Editing a nanobody against a C4-type zinc ribbon domain-containing protein

Target, from Candidatus Glassbacteria: MHESQLRLLMFLQDLLFLQKEMQDFQVVEKYEEMGFPLDRKEKIEEAIREVTEQLDRDLYHRFQQLAKKYDRPMAPVKKGVCYGCFVAAPTGSKLITQHKDIIEFCNHCGRILYRTD

Starting nanobody, numbered sequentially rather than by an antibody scheme: DVQLVESGGGLVQPGGSLRLSCAASGRLVKLVMMGWFRQAPGKAREFVVAINFLDNTRDAVSLEGRFTISRDNAKNTVYLQINSLRPEDTAVYYCASSLILGLSLSGLEGDYGYWGQGTLVTVSS

The two are predicted to dock like this:
């Protein structure tokens, strides 16, 4: 059973955010001062690797390019509006993954769209 | 999607121990919050114990530490160790999984999106 490509991207975005948060000097310093096991960083890195291994290669590459431009490569669509750039009617390009997932992109900002309704 | 299948239930004596298993489909099981809930006949389903993706755990205080969750990522399996069994532990035990990255340790049913069908544990009186 294949994991949904959109679900994998949601996990990846969250893991990358957590990874950046763990590079925050206050967060890392506090954990190290309290003797927190260093394997937490390794667990995050392993999780990122495991998620990326399951992603369609073209989709993962596209996500990485977006991550260079935006802190949030994914955006919700609510009532026909992309909440990454706030442009209405983000009709546009689609990518069909090797697992037959249909991934939609905002035609204005290029972010990967997901629904929260 | 994720499928969860519990096993290991059965009839046990008071004071005994039992280990339940929850086999999960998919490679993301180690990244989610996993929880055990139980439902005694005629009662609401209640929280037992949870484990998050960093292997932190939380149990229901009323259960006095008799329930321990663990995870074997190589087998995509989560376990519930039940010690010092009592007749009031008789219930159907359910395994549950979050839909999102498992950073929390929630006892709320609404934070779990995937559920198994349950396994019955009967503690003889």
């Amino acid at each position: 059973m294949h994991e949904s490509q959109l679900r994998l991207l949601m996990f990846l975005q969250d893991l990358l955010f957590l990874q950046k948060e763990m590079q925050d000097f206050q967060v890392v310093e506090k954990y190290e001062e309290m003797g927190f096991p260093l394997d937490r960083k390794e667990k995050i890195e392993e999780a990122i690797r495991e998620v990326t291994e399951q992603l369609d290669r073209d989709l993962y590459h596209r996500f990485q390019q977006l991550a260079k431009k935006y802190d949030r490569p994914m955006a919700p669509v609510k009532k026909g509006v992309c909440y990454g750039c706030f442009v209405a009617a983000p009709t546009g390009s689609k990518l069909i993954t090797q697992h037959k997932d249909i991934i939609e992109f905002c035609n204005h900002c290029g972010r990967i769209l997901y629904r929260t309704d | 999607d994720v499928q969860l299948v519990e096993s290991g239930g059965g009839l046990v004596q008071p004071g005994g121990s039992l280990r339940l298993s929850c086999a999960a489909s998919g490679r993301l099981v180690k990244l989610v919050m996993m929880g055990w809930f139980r439902q005694a006949p005629g009662k609401a389903r209640e929280f037992v114990v949870a484990i998050n993706f960093l292997d932190n755990t939380r149990d229901a205080v009323s259960l006095e530490g008799r329930f321990t969750i663990s995870r074997d990522n190589a087998k995509n399996t989560v376990y519930l160790q039940i010690n010092s069994l009592r007749p009031e532990d008789t219930a159907v035990y359910y395994c549950a999984s979050s839909l999102i990255l498992g950073l929390s340790l929630s006892g709320l049913e609404g934070d779990y999106g995937y559920w198994g069908q349950g396994t019955l544990v009967t503690v003889s009186s």

All structures and binding outcomes here are predictions drawn from modelled interfaces, not measurements.

1. Edited by L28->D/F53->Y/S98->R, the binder is predicted to bind much less strongly. In the parent, the best design so far, L28 (CDR1) packs against target E3, L8 and F11, F53 (CDR2) meets target L15, and S98 (CDR3) grazes target R7. The variant has no reliable pose. Added charge may suit these surroundings poorly, and the parent stays.

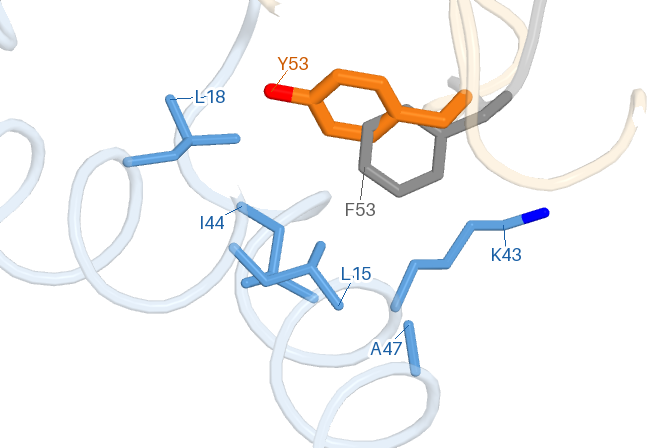
F53->Y near target L15, I44 and A47, with the old side chain gray, the new one orange and target residues blue. Dashes in these pictures mark polar contacts in a single prediction; the discussion ignores those that don't recur across predictions.

2. Variant G26->N/R27->K shows essentially no change in predicted affinity. In CDR1, N26 hydrogen-bonds to target E3, which glycine only brushed, while K27 loses the arginine's contact with target Q54. Binder F53 gains packing against target I44 and A47. Gains and losses may cancel, and neither edit is kept.

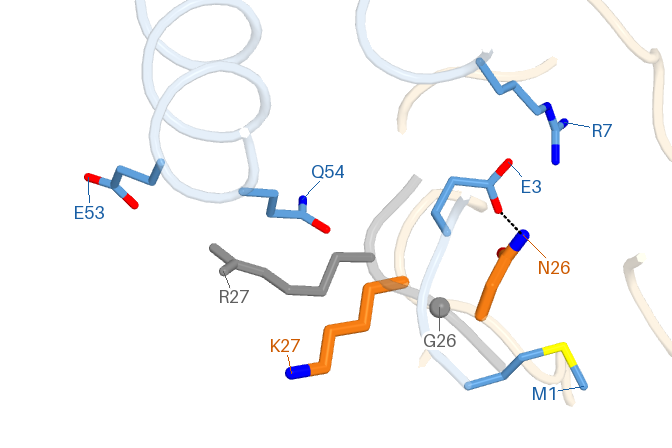
G26->N/R27->K with target E3 and Q54.

3. After L31->F/L54->R/I100->V, predicted binding falls sharply. The parent's L31 (CDR1) rests on target F11 and A47, L54 (CDR2) lies against target R40 and K43, and I100 (CDR3) skims target F11. An arginine at 54 could repel its positive neighbours, but no dependable pose shows this. The edits are dropped.

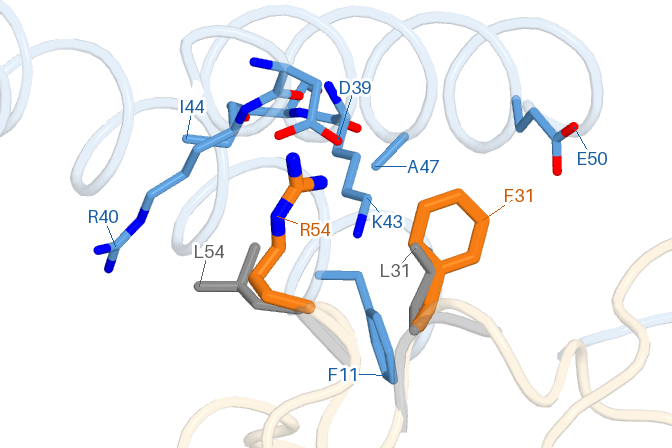
L31->F/L54->R, laid onto the parent's pose, with target F11, R40, K43 and A47.

4. With G26->P/K30->Y/F53->R, the binder is expected to bind far more weakly, and its placement is uncertain. Proline restricts the CDR1 backbone near target E3, tyrosine cannot make K30's salt bridges to target E46 and E50, and arginine brings charge toward target L15. Any of these could matter, and the parent stands.

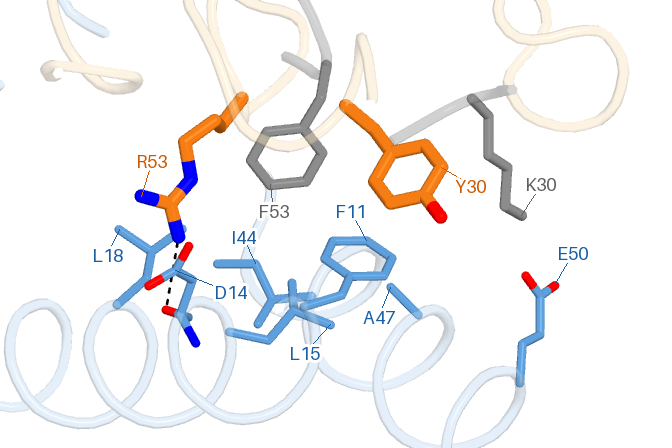
K30->Y/F53->R with target L15, A47 and E50.

5. Variant L28->F/L54->P brings a large predicted loss in affinity and is discarded. No trustworthy pose emerges. Both edits are nonpolar, so shape may be the problem: a ring could crowd target L8 and F11, while proline could distort CDR2 beside target R40 and K43.

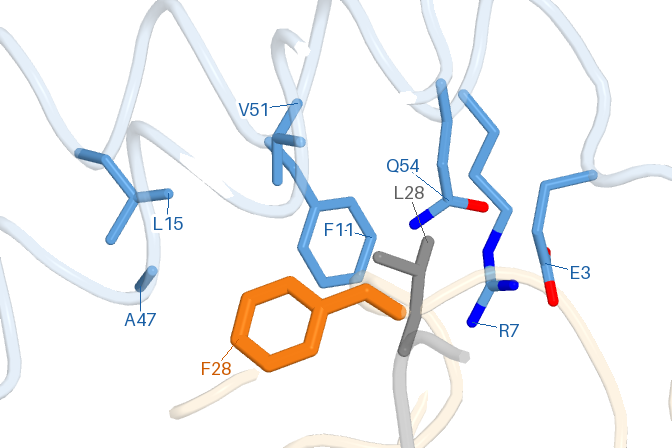
L28->F, laid onto the parent's pose, with target E3, R7 and F11.

6. Binding after L31->P/L101->N is predicted to be reduced. The parent's L101 (CDR3) covers target F11, D14 and L15, so both replaced leucines touch that phenylalanine. Compact proline and polar asparagine probably cover it less well, although the pose is too uncertain to tell. The parent remains.

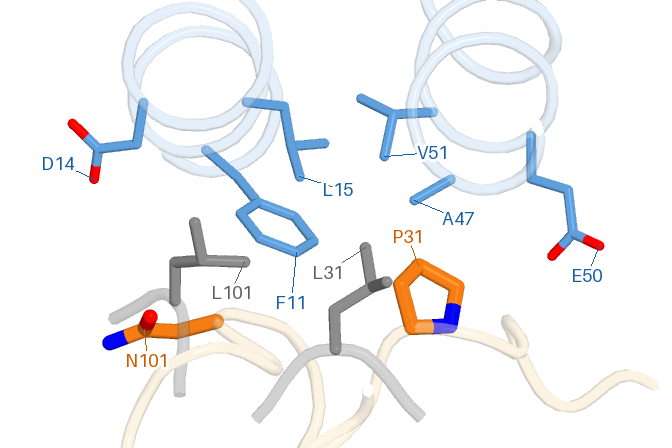
L31->P/L101->N with target F11, D14, L15 and A47.

7. Given M33->I/G102->R, the binder is predicted to bind more strongly, and this becomes the parent. Position 33 (CDR1) has no lasting target contact before or after, and R102 (CDR3) merely grazes target F11, where glycine had no steady contact. Elsewhere, framework D1 hydrogen-bonds to the backbone of target M1, F53 gains target K43 and A47, and K30 loses its salt bridge to target E46. The benefit may be indirect, through loop shape, and cannot be assigned to either edit.

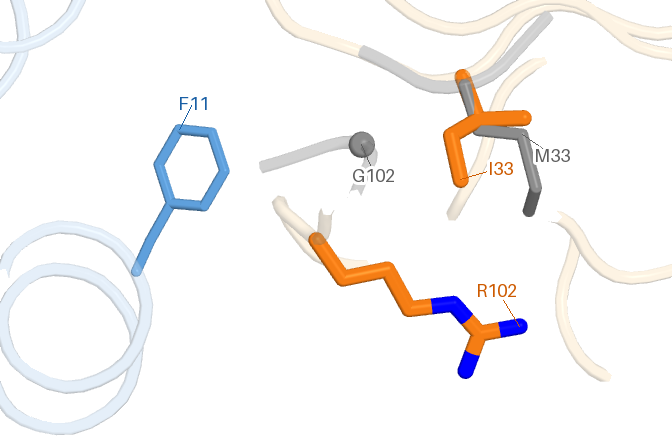
M33->I/G102->R with target F11, the old binder laid onto the new pose.

8. Variant L31->I/L101->M/R102->V has much lower predicted affinity and no convincing pose. All three parent residues touch target F11, and L101's backbone also hydrogen-bonds to target E3. Every replacement is hydrophobic, which suggests that greasiness alone is not enough here. None is kept.

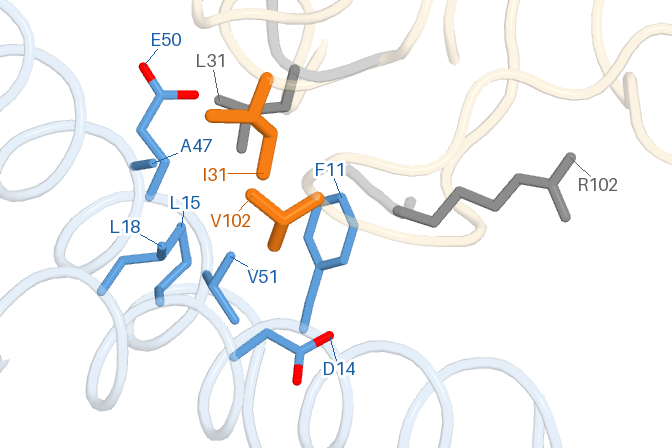
L31->I/R102->V with target F11, L15 and A47.

9. Following R27->F/R102->L/Y114->R, predicted binding is greatly reduced. In the parent, R27 hydrogen-bonds to target Q54, R102 brushes target F11, and Y114 (CDR3) lies against target M1 and hydrogen-bonds to its backbone. A phenylalanine side chain cannot make R27's bond, but K27 lost that contact harmlessly in step 2. With no secure pose, the cause is unresolved, and the parent stays.

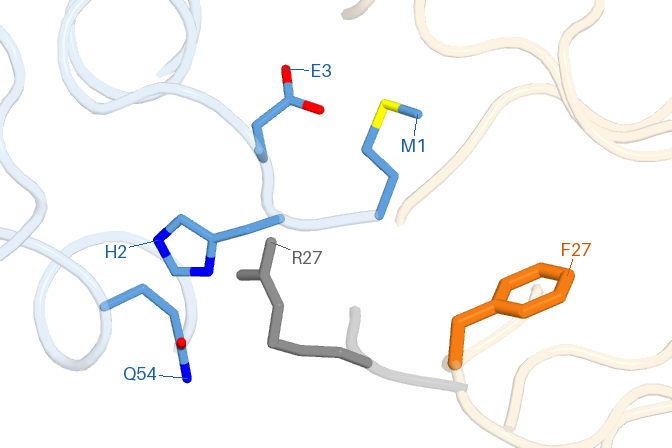
R27->F, laid onto the parent's pose, with target E3 and Q54.

10. Edited by F53->Y/L101->A/L103->F, the binder is expected to bind much less strongly and cannot be placed reliably. The parent's F53 spans target F11, L15, K43 and A47, while L103 (CDR3) contacts target F11 and D14. Tyrosine adds a hydroxyl to a largely nonpolar site, alanine removes bulk from beside target F11, and phenylalanine adds it nearby. The combination may spoil the fit, and it is set aside.

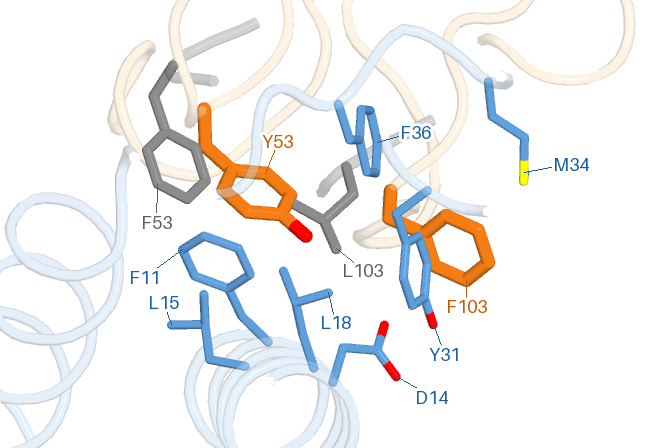
F53->Y/L103->F with target F11, D14, L15 and L18.

11. Variant L31->S/F53->D suffers a large predicted loss in affinity. Both parent side chains cover target F11 and A47, and their small polar replacements offer little hydrophobic surface. That plausibly explains why no firm pose is found. The parent is retained.

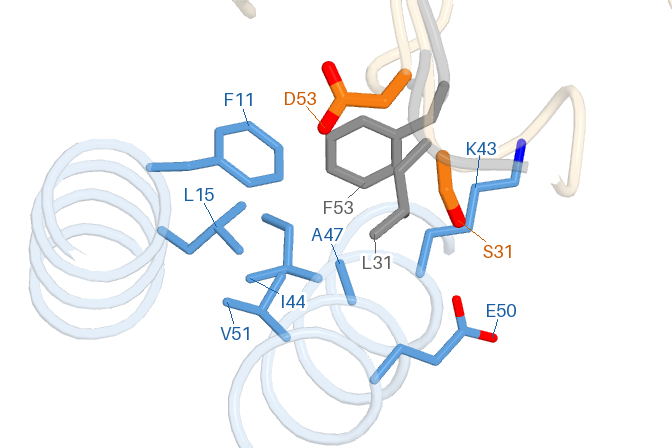
L31->S/F53->D, laid onto the parent's pose, with target F11, L15 and A47.

12. Binding after M34->I/S98->P/L103->I is predicted to improve, and all three edits carry forward. I103 keeps the leucine's contacts with target F11 and D14 and adds target L15. Positions 34 (CDR1) and 98 make no steady target contact before or after, though proline may stiffen CDR3. Binder F53 leaves target F11, and the hydrogen bonds from D1 and L101 disappear. Better hydrophobic fit may outweigh those losses, but no edit is isolated.

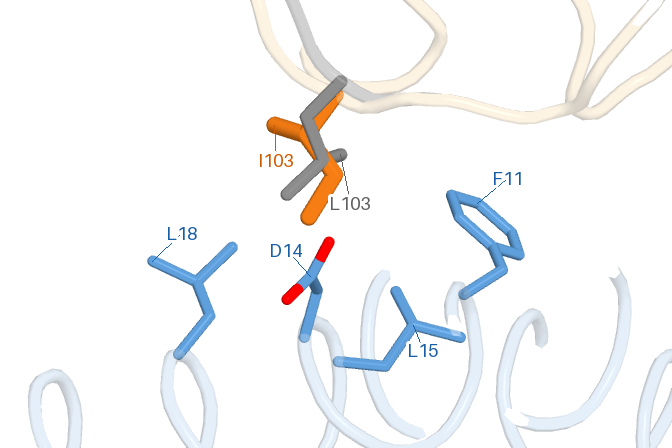
L103->I with target F11, D14, L15 and L18.

13. With L28->V/L101->I/R102->E, the binder is predicted to bind far less strongly. The parent's L28 now lies against target E50 and Q54, while L101 sits on target F11 and R102 skims it. The edits shorten one leucine, move the other's branch point and reverse a charge facing a partly acidic surface. Without a credible pose these effects cannot be separated, and the parent stays.

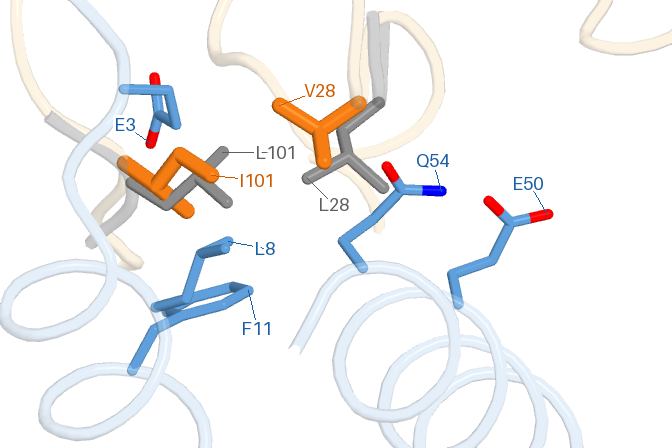
L28->V/L101->I with target F11, E50 and Q54.

14. Variant F53->E/I103->L shows a steep drop in predicted affinity, has no settled pose and is dropped. Leucine at 103, beside target F11 and D14, was compatible with earlier parents. Suspicion therefore falls on glutamate, which replaces a ring packed against target L15, K43 and A47. The nearby lysine's positive charge apparently does not compensate.

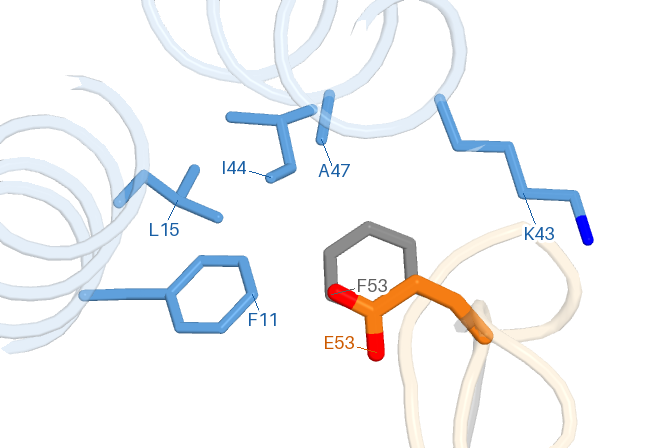
F53->E, laid onto the parent's pose, with target L15, K43 and A47.

15. After L31->Y/I33->Q, predicted binding is reduced, so the parent stands. Y31 keeps the contacts with target F11 and A47, and also packs against and hydrogen-bonds to target E50. Binder K30 gains salt bridges to target E46 and E50, and F53 regains target F11. Position 33 still makes no steady target contact. These contacts do not explain the loss, though glutamine might support the loop less well than isoleucine.

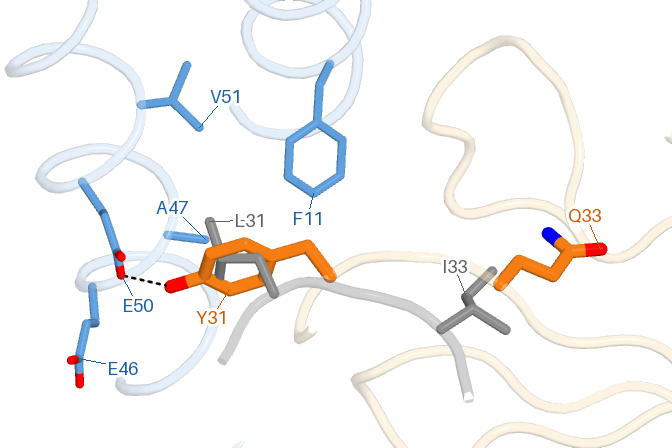
L31->Y/I33->Q with target F11, A47 and E50.

16. Given N56->D/I100->F, the binder is predicted to bind more strongly, and both edits are kept. In CDR2, N56's hydrogen bond to target R40 becomes a salt bridge from D56. The larger F100 keeps the isoleucine's contact with target R7 and reaches target E3. Binder L54 gains packing against target R40, and the hydrogen bonds from D1 and L101 return. Charge pairing and broader packing may both contribute.

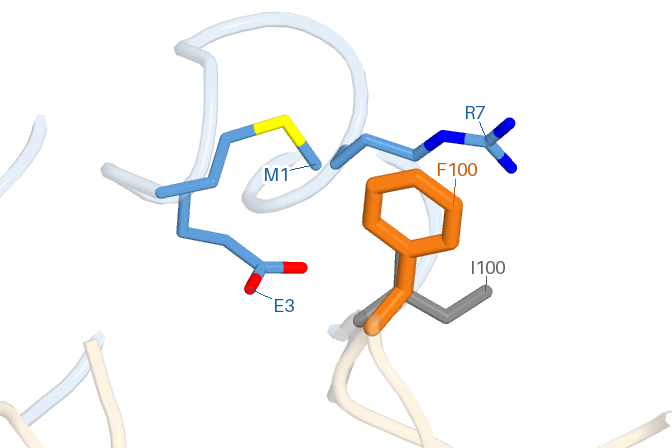
I100->F with target M1, E3 and R7.

The best design carries M33->I/M34->I/N56->D/S98->P/I100->F/G102->R/L103->I. It has a confidently modelled interface and is predicted to bind far more strongly than the start.

Its sequence: DVQLVESGGGLVQPGGSLRLSCAASGRLVKLVIIGWFRQAPGKAREFVVAINFLDDTRDAVSLEGRFTISRDNAKNTVYLQINSLRPEDTAVYYCASPLFLRISLSGLEGDYGYWGQGTLVTVSS

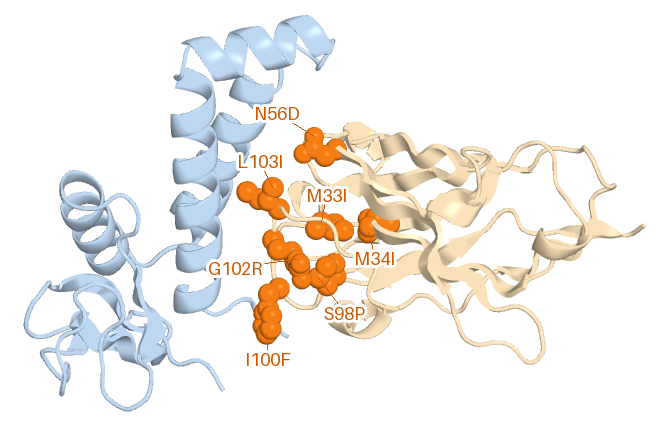
The whole final complex, with the target pale blue, the binder pale orange and side chains that differ from the start as orange spheres.

The predictions favor close-fitting hydrophobic side chains around target F11, L15 and A47, supplied by binder L31, F53, L101 and I103. Beside this patch, they favor acidic D55 and D56 paired with target K43 and R40, with L54 packed against both, although framework R71 leaves a like charge near target K43. Binder F100 lays a ring against target E3 and R7, L28 covers target E50 and Q54, and hydrogen bonds from D1, R27 and L101 reach target M1, Q54 and E3, respectively. Binder I33, I34, P98 and R102 accompany predicted gains with little or no direct contact.

The predictions argue against charged or small polar residues in the hydrophobic patch, and against assuming that similar hydrophobic residues are interchangeable. Every variant that replaced binder L28, L31, F53, L54, L101 or R102 fared worse, though always with other edits alongside. Extra contacts alone do not ensure better predicted binding.